Biochemist: The target is a bacterial disulfide oxidoreductase, possibly just one domain of it, and the binder is an 83-residue minibinder.

Target: MNLKEVNMKITADTILEEILTNYPETIPILARYGFYGVSCPAEMWASLKIVAQSRGILLEPLLDDLNRAIGTN

Starting binder: SDPAELYVEEFKRFRDRVLESPDPEYIRRAARLMVRLYRIFRRVQPDAREELREVLIEILEELAEEAGYSEEIEEILEEFEDE

The two are predicted to dock like this:
Amino acid sequence: MNLKEVNMKITADTILEEILTNYPETIPILARYGFYGVSCPAEMWASLKIVAQSRGILLEPLLDDLNRAIGTN
Amino acid sequence: SDPAELYVEEFKRFRDRVLESPDPEYIRRAARLMVRLYRIFRRVQPDAREELREVLIEILEELAEEAGYSEEIEEILEEFEDE
Repeated sequence: MNLKEVNMKITADTILEEILTNYPETIPILARYGFYGVSCPAEMWASLKIVAQSRGILLEPLLDDLNRAIGTN
Repeated sequence: SDPAELYVEEFKRFRDRVLESPDPEYIRRAARLMVRLYRIFRRVQPDAREELREVLIEILEELAEEAGYSEEIEEILEEFEDE
């Protein structure tokens, strides 16, 4: 169990609401990228890829940080 | 500055965005999400628990008035009023 494929419970297609609901340990990581919980309904029900694109956030580093956090739990 | 204040502000912004929608199912789904996140955040931010609870009650009342009261929202409001 290592590498992105084994630990990627969160993908580009994962809905933001699902991430927050199922992996609350990601909340501090998301806050570092500017996600403070429930700031926008359209974002909460959009895929992580769409949210990252709309905010100009690099998706790959965000995915790495999120999956690292849940992979250690 | 204060993490509790940031989350309270985000809940209020979320309410404002939700109330722009005319769709009652959208509003009710948003209300359920807010309650779920409140329950998570009160564990992470226990010093803000009371302020978040008070703000959420006010928000849920506004959302219920706009979308029409549902059994789920009414149950949540009853739970919060007993606290």

What does the site look like?

Structural biologist: It combines helical residues, including Glu17, Leu20, Thr21, Ile27, Pro41 and Met44, with a loop running from Phe35 to Cys40. The binder faces it with its first two helices. Every structure and binding outcome here is computed, not measured. Each mutant is compared with the parent, the best design up to that point.

Biochemist: What happens with binder Phe14 to Leu plus Leu37 to Glu?

Structural biologist: Phe14, in helix 1, lies against target Val38, Cys40 and Pro41; Leu37, in helix 2, against target Leu20, Val38 and Met44. Predicted affinity falls, and the pose is uncertain. A smaller side chain and a buried charge could each hurt this nonpolar patch. The parent stays.

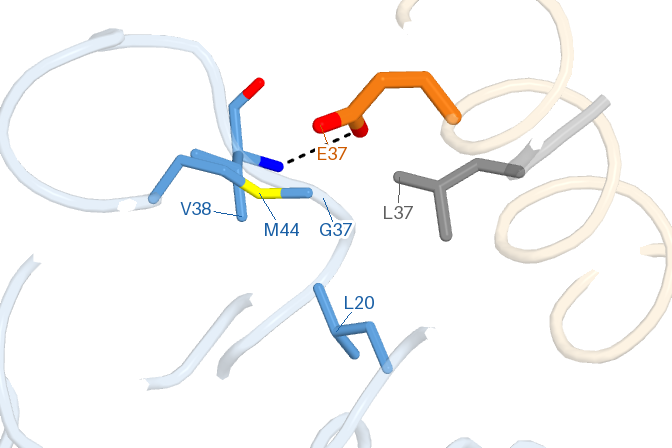
Leu37 to Glu near target Leu20, Gly37, Val38 and Met44, with the old side chain gray, the new one orange and target residues blue. The close-ups each come from a single predicted structure, whose polar contacts are dashed; the text follows the consensus of the predictions, so the two can differ.

Biochemist: And binder Leu37 to Ile with Phe41 to Leu?

Structural biologist: Leu37 occupies that same patch, while Phe41, further along helix 2, meets target Ile27 and Gly37. The mutant scores below the parent, with no reliable placement. Both replacements are hydrophobic, so shape may matter, though I can't separate their effects.

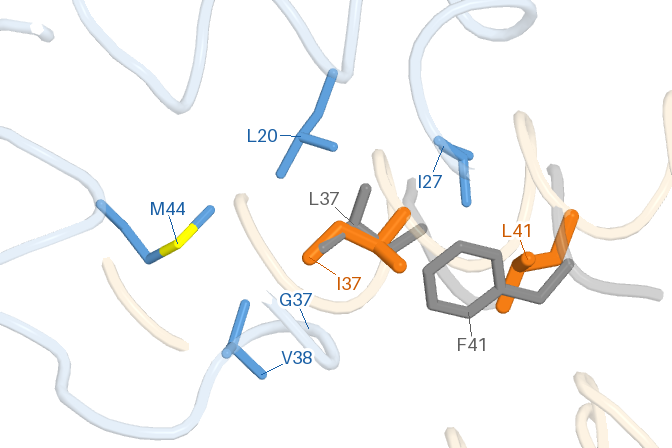
Leu37 to Ile and Phe41 to Leu, with target Leu20, Ile27, Gly37, Val38 and Met44.

Biochemist: What about binder Pro3 to Phe?

Structural biologist: Pro3 starts helix 1 and has no consistent contact with the target. The predicted effect is negative. The complex is too uncertain for contacts to explain why, and Pro3 stays.

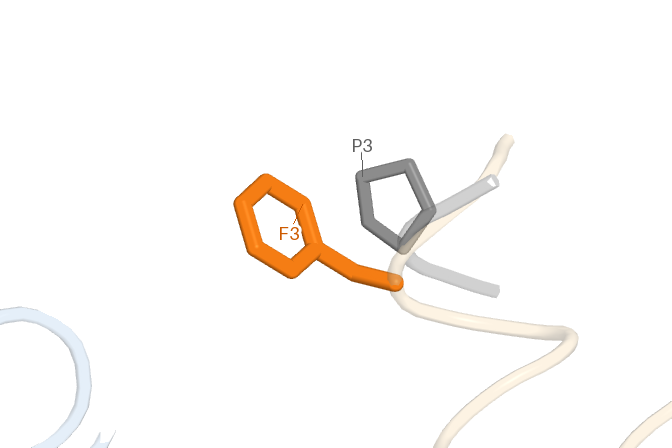
Pro3 to Phe, laid onto the parent's pose, with no target residue near enough to draw.

Biochemist: Suppose binder Leu37 goes to Tyr.

Structural biologist: That replaces the side chain nestled among target Leu20, Val38 and Met44. This is a poorer predicted binder, without a settled pose. A bulky ring with a polar tip probably fits that space badly, so Leu remains.

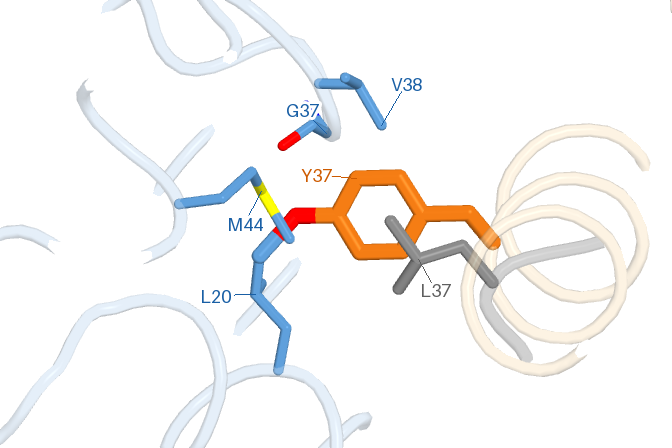
Leu37 to Tyr beside target Leu20, Gly37, Val38 and Met44.

Biochemist: How does binder Pro3 to Phe fare together with Arg36 to Lys?

Structural biologist: Pro3 has no steady partner; Arg36, in helix 2, forms a salt bridge with target Glu17 and touches Thr21. Predicted affinity rises, and both changes enter the parent. Lys36 keeps those interactions and adds a hydrogen bond to target Thr21, while Phe3 grazes target Ala31. Binder Tyr26 loses target Pro41. Since Phe3 alone scored below the parent, Lys36 seems to make the difference, perhaps by reaching both polar partners.

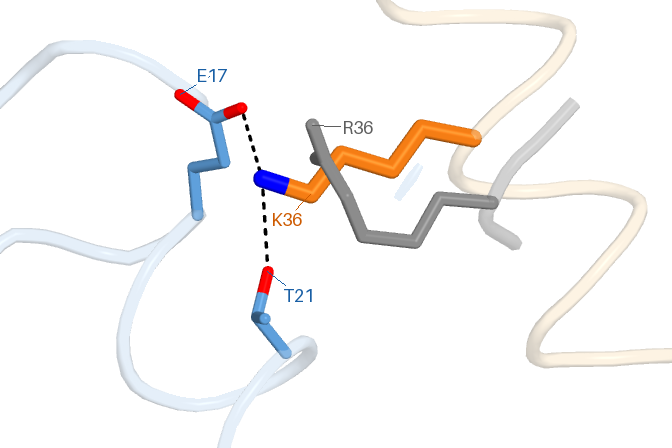
Arg36 to Lys with target Glu17 and Thr21.

Biochemist: What does binder Leu6 to Arg do?

Structural biologist: Leu6, in helix 1, rests against target Tyr36. Predicted affinity is essentially unchanged, so the parent stands. Arg touches the same ring, its long carbon chain probably substituting for Leu. Binder Tyr26 regains target Pro41, to no evident benefit.

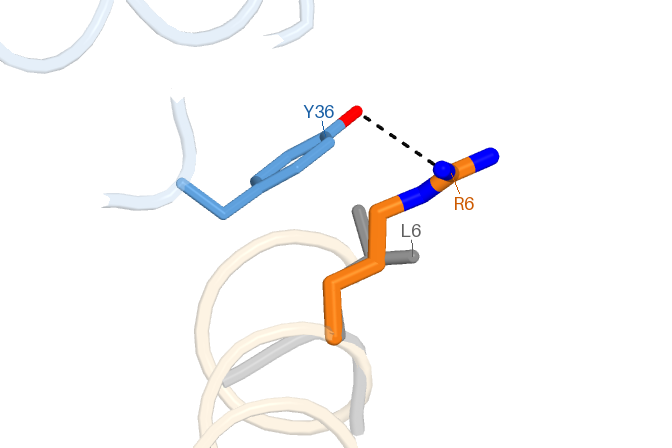
Leu6 to Arg next to target Tyr36.

Biochemist: And binder Leu6 to Arg combined with Arg17 to Ser?

Structural biologist: Leu6 touches target Tyr36, and Arg17, later in helix 1, touches target Cys40. The pair gives a predicted gain and is carried forward. Arg6 now also hydrogen-bonds to target Tyr36, Ser17 keeps target Cys40, and binder Phe14 and Tyr26 pick up target Ser39 and Pro41, respectively. Arg6 alone was neutral, which points to Ser17, at least alongside Arg6. A small residue may let the helix settle against the loop.

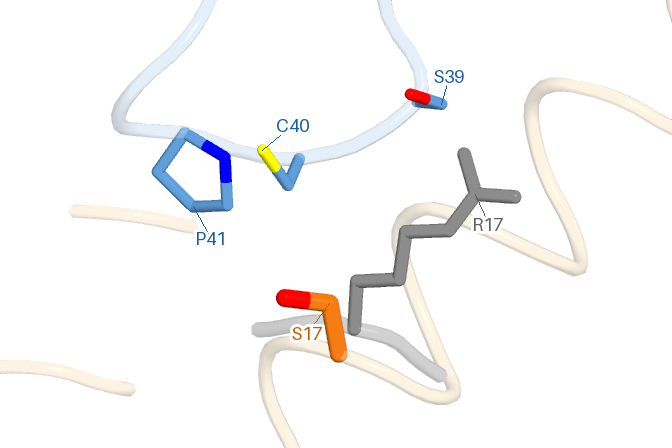
Arg17 to Ser near target Ser39, Cys40 and Pro41.

Biochemist: How about binder Ile40 to Phe?

Structural biologist: In this parent, Ile40 of helix 2 contacts target Leu20. Predicted affinity falls sharply, and no dependable pose emerges. I suspect the ring is too large to fit against the target's helices. Ile stays.

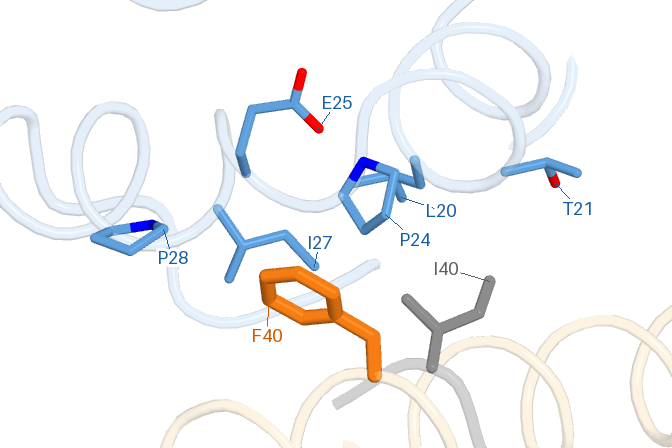
Ile40 to Phe among target Leu20, Thr21, Pro24, Glu25, Ile27 and Pro28.

Biochemist: What comes of binder Phe41 to Tyr?

Structural biologist: Phe41 sits against target Ile27 and Gly37. The mutant scores above the parent and replaces it. Tyr41 keeps target Ile27 and hydrogen-bonds to the backbone of target Val38, while binder Tyr7 also reaches that Ile27. A ring with a polar tip plausibly suits a spot where a hydrophobic side chain borders exposed loop backbone.

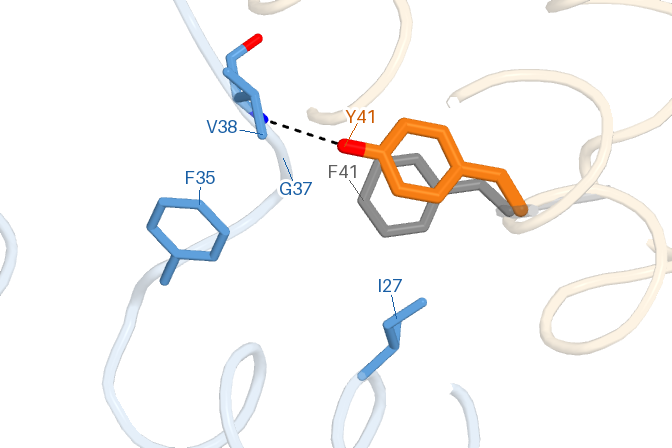
Phe41 to Tyr with target Ile27, Phe35, Gly37 and Val38.

Biochemist: And taking binder Tyr41 to Thr?

Structural biologist: Tyr41 has the contact with target Ile27 and that backbone hydrogen bond. The result is a predicted loss, so Tyr stays. Thr only brushes target Ile27, and binder Tyr7 and Val44 lose target Ile27 and Pro28, respectively. Thr has a hydroxyl too, but apparently lacks the reach and bulk.

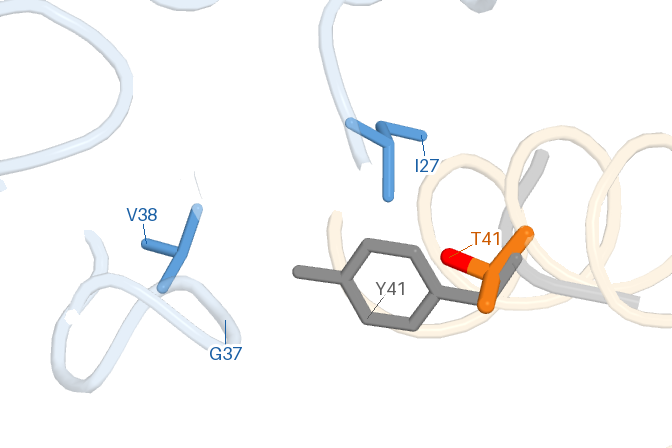
Tyr41 to Thr near target Ile27, Gly37 and Val38.

Biochemist: What about binder Tyr7 to Ala?

Structural biologist: Tyr7, in helix 1, contacts target Ile27 and Tyr36. The mutant is a better predicted binder and becomes the parent. Ala7 hardly reaches target Tyr36, but binder Phe3 now rests on target Ala31, and binder Tyr41 on target Tyr36 and Gly37. Removing a ring may give its neighbors room. Tyr41 loses its backbone hydrogen bond, so that bond looks dispensable, and binder Tyr26 loses target Trp45.

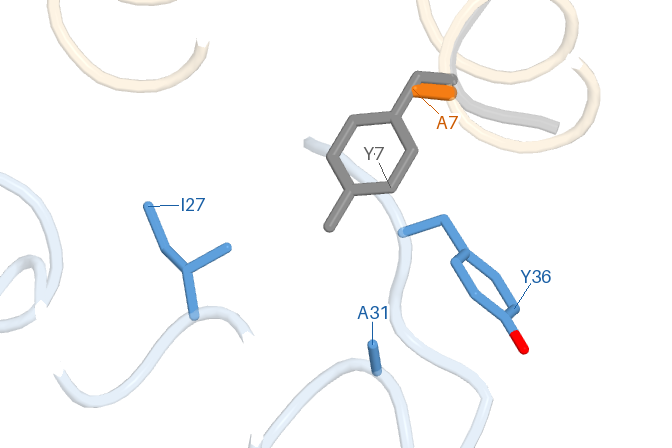
Tyr7 to Ala with target Ile27, Ala31 and Tyr36.

Biochemist: Suppose binder Leu33 becomes Asn.

Structural biologist: Leu33, in helix 2, currently touches target Pro41 and Trp45. The predicted effect is positive, and Asn joins the parent. It lies against target Met44 instead. A polar residue may suit a partly exposed position, but the contacts don't really explain the gain.

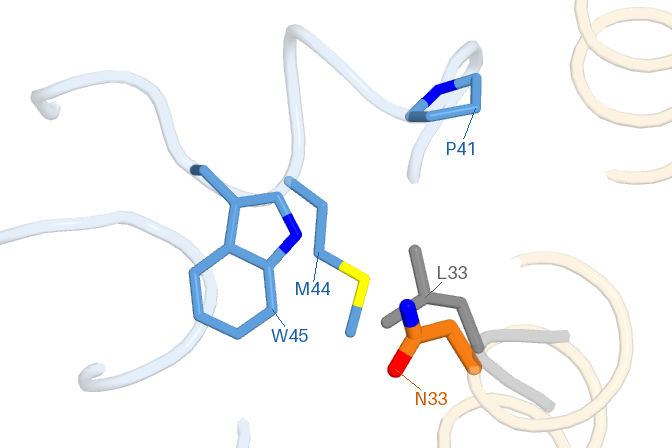
Leu33 to Asn beside target Pro41, Met44 and Trp45.

Biochemist: How do binder Glu10 to Leu and Arg13 to Met fare together?

Structural biologist: Both are in helix 1. Glu10 lies along target Tyr36 and Gly37 and forms a salt bridge with Arg55; Arg13 touches target Ser39. The mutant scores far below the parent, with no trustworthy pose. Losing the salt bridge is a plausible cause, though either change could be responsible.

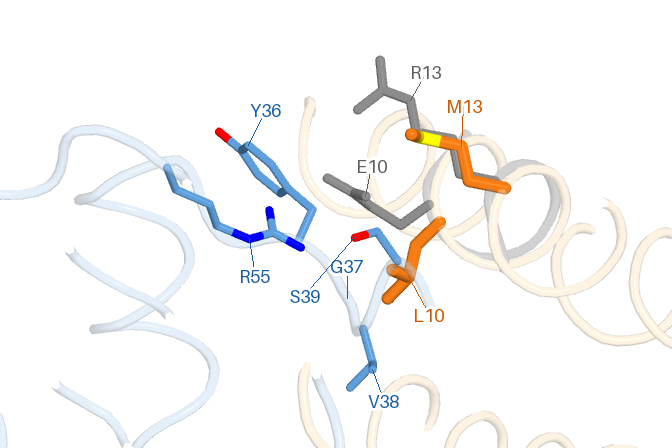
Glu10 to Leu and Arg13 to Met, laid onto the parent's pose, with target Tyr36, Gly37, Val38, Ser39 and Arg55.

Biochemist: What if binder Arg6 goes to Glu?

Structural biologist: Arg6 leans on target Tyr36. The mutant scores level with the parent, which is retained. Glu touches the same ring. With Leu and Arg also comparable earlier, charge seems to matter little here.

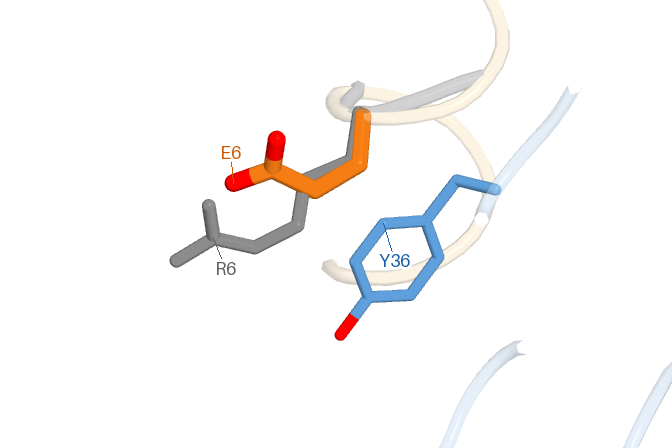
Arg6 to Glu next to target Tyr36.

Biochemist: And binder Ala7 to Gln with Leu37 to Ile?

Structural biologist: Ala7 skims target Tyr36, and Leu37 contacts target Val38 and Met44. Predicted affinity falls, so neither is kept. Gln7 makes fuller contact with target Tyr36 and Ile37 keeps Leu's partners, but binder Phe3 loses target Ile27 and binder Val44 loses target Pro28. Either added bulk or altered branching could be shifting the binder.

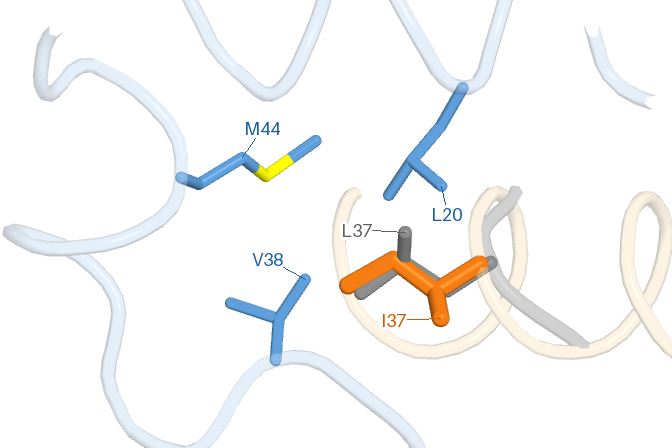
Leu37 to Ile with target Leu20, Val38 and Met44.

Biochemist: What about binder Arg6 to Gln plus Glu10 to Thr?

Structural biologist: Both touch target Tyr36, and Glu10 also meets target Gly37 and pairs with Arg55. There is a large predicted loss, and the placement becomes unreliable. Position 6 has been tolerant, so I suspect Thr10, which is short and uncharged, though it isn't tested alone. The parent stands.

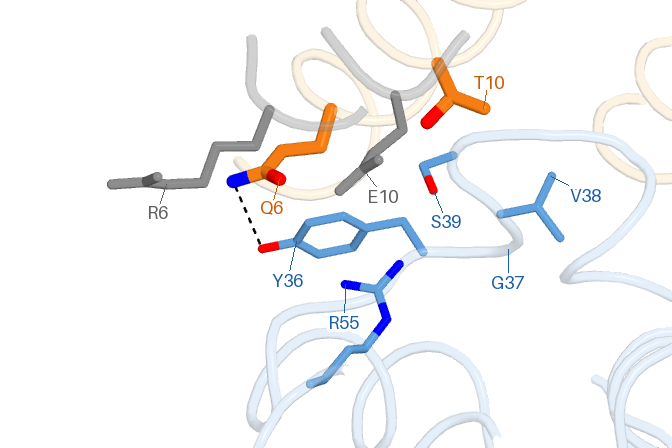
Glu10 to Thr and Arg6 to Gln near target Tyr36, Gly37, Val38, Ser39 and Arg55.

Biochemist: How about binder Ala7 to Leu with Lys36 to Gln?

Structural biologist: Ala7 only just reaches target Tyr36; Lys36 has its salt bridge to target Glu17 and hydrogen bond to Thr21. This is a much poorer predicted binder, with no clear pose, and is set aside. Gln cannot form a salt bridge, and Leu may bring crowding at position 7; either could contribute.

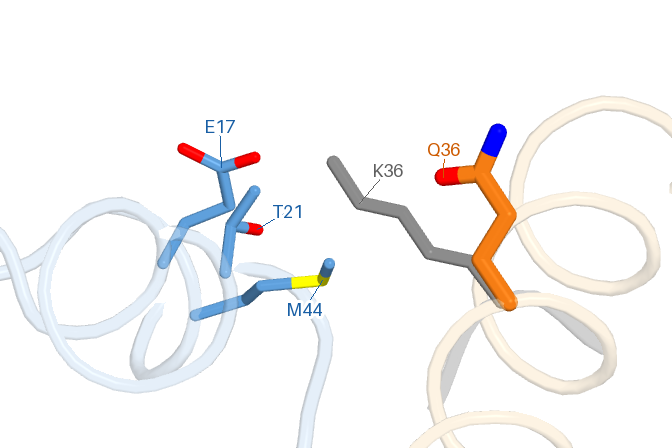
Lys36 to Gln, laid onto the parent's pose, with target Glu17, Thr21 and Met44.

Biochemist: What does binder Phe14 to His do?

Structural biologist: Phe14 covers target Val38 through Pro41, and its backbone hydrogen-bonds to that of target Ser39. The predicted effect is strongly negative, so Phe stays. His keeps those contacts and adds a hydrogen bond to the backbone of target Val38, while binder Tyr41 gains one to the backbone of target Tyr36. But Tyr41 loses target Gly37, and binder Leu37 loses target Val38 and Met44. The polar ring probably disturbs hydrophobic packing that the new bonds cannot replace.

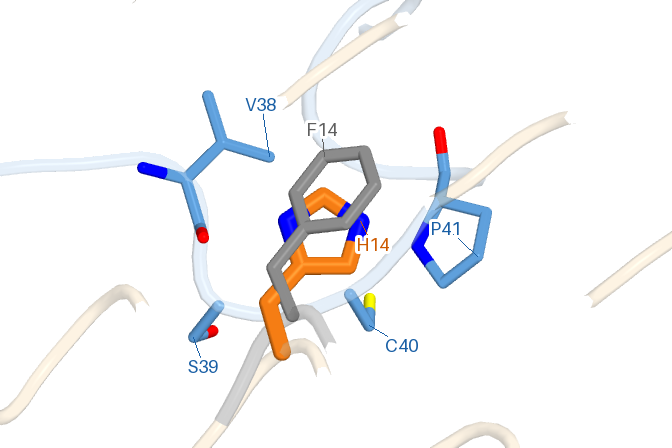
Phe14 to His against target Val38, Ser39, Cys40 and Pro41.

Biochemist: And binder Gln45 to Val?

Structural biologist: Gln45, in the loop after helix 2, lightly touches target Ile27 and Pro28. Predicted affinity holds about steady, and the parent stays. Val just grazes target Ile27, and binder Tyr41 loses target Gly37. The position seems too peripheral to matter much.

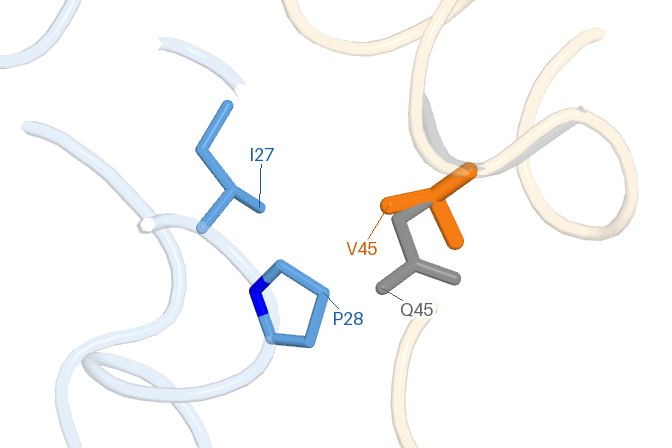
Gln45 to Val near target Ile27 and Pro28.

Biochemist: Which design comes out best overall?

Structural biologist: The parent established by Leu33 to Asn. It also carries Pro3 to Phe, Leu6 to Arg, Tyr7 to Ala, Arg17 to Ser, Arg36 to Lys and Phe41 to Tyr. It scores far above the starting design, and its predicted interface is confident.

Final binder: SDFAERAVEEFKRFRDSVLESPDPEYIRRAARNMVKLYRIYRRVQPDAREELREVLIEILEELAEEAGYSEEIEEILEEFEDE

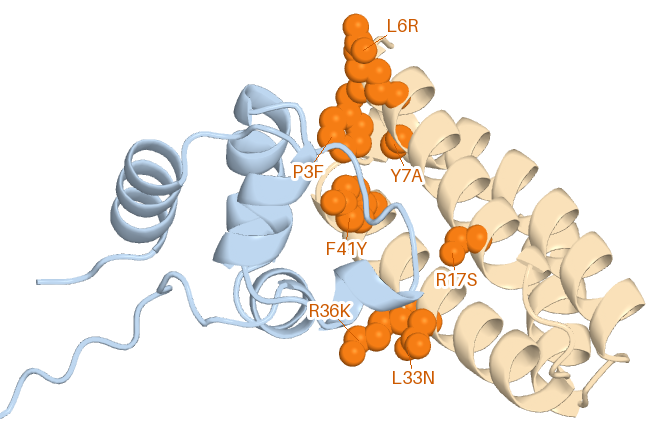
The whole final complex, with the target pale blue, the binder pale orange and side chains that differ from the start as orange spheres.

Biochemist: So what does this target want from a binder?

Structural biologist: The predictions favor a hydrophobic center, with binder Phe14 over target Val38 through Pro41, Leu37 against target Val38 and Met44, and Ile40 against target Leu20. Beside it, they favor binder Tyr41 reaching from target Ile27 to the loop, with binder Phe3 and Val44 extending the nonpolar contact.

The salt bridges look worth keeping, binder Glu10 to target Arg55 and binder Lys36 to target Glu17, although each is removed only alongside another change. Elsewhere on the binder, the predictions prefer small residues at 7 and 17 and Asn at 33, while 6 and 45 allow some latitude.

They disfavor a polar ring at binder position 14, bulky rings at 37 and 40, and a short side chain at 41. Above all, they argue against gaining a hydrogen bond at the expense of the central hydrophobic packing.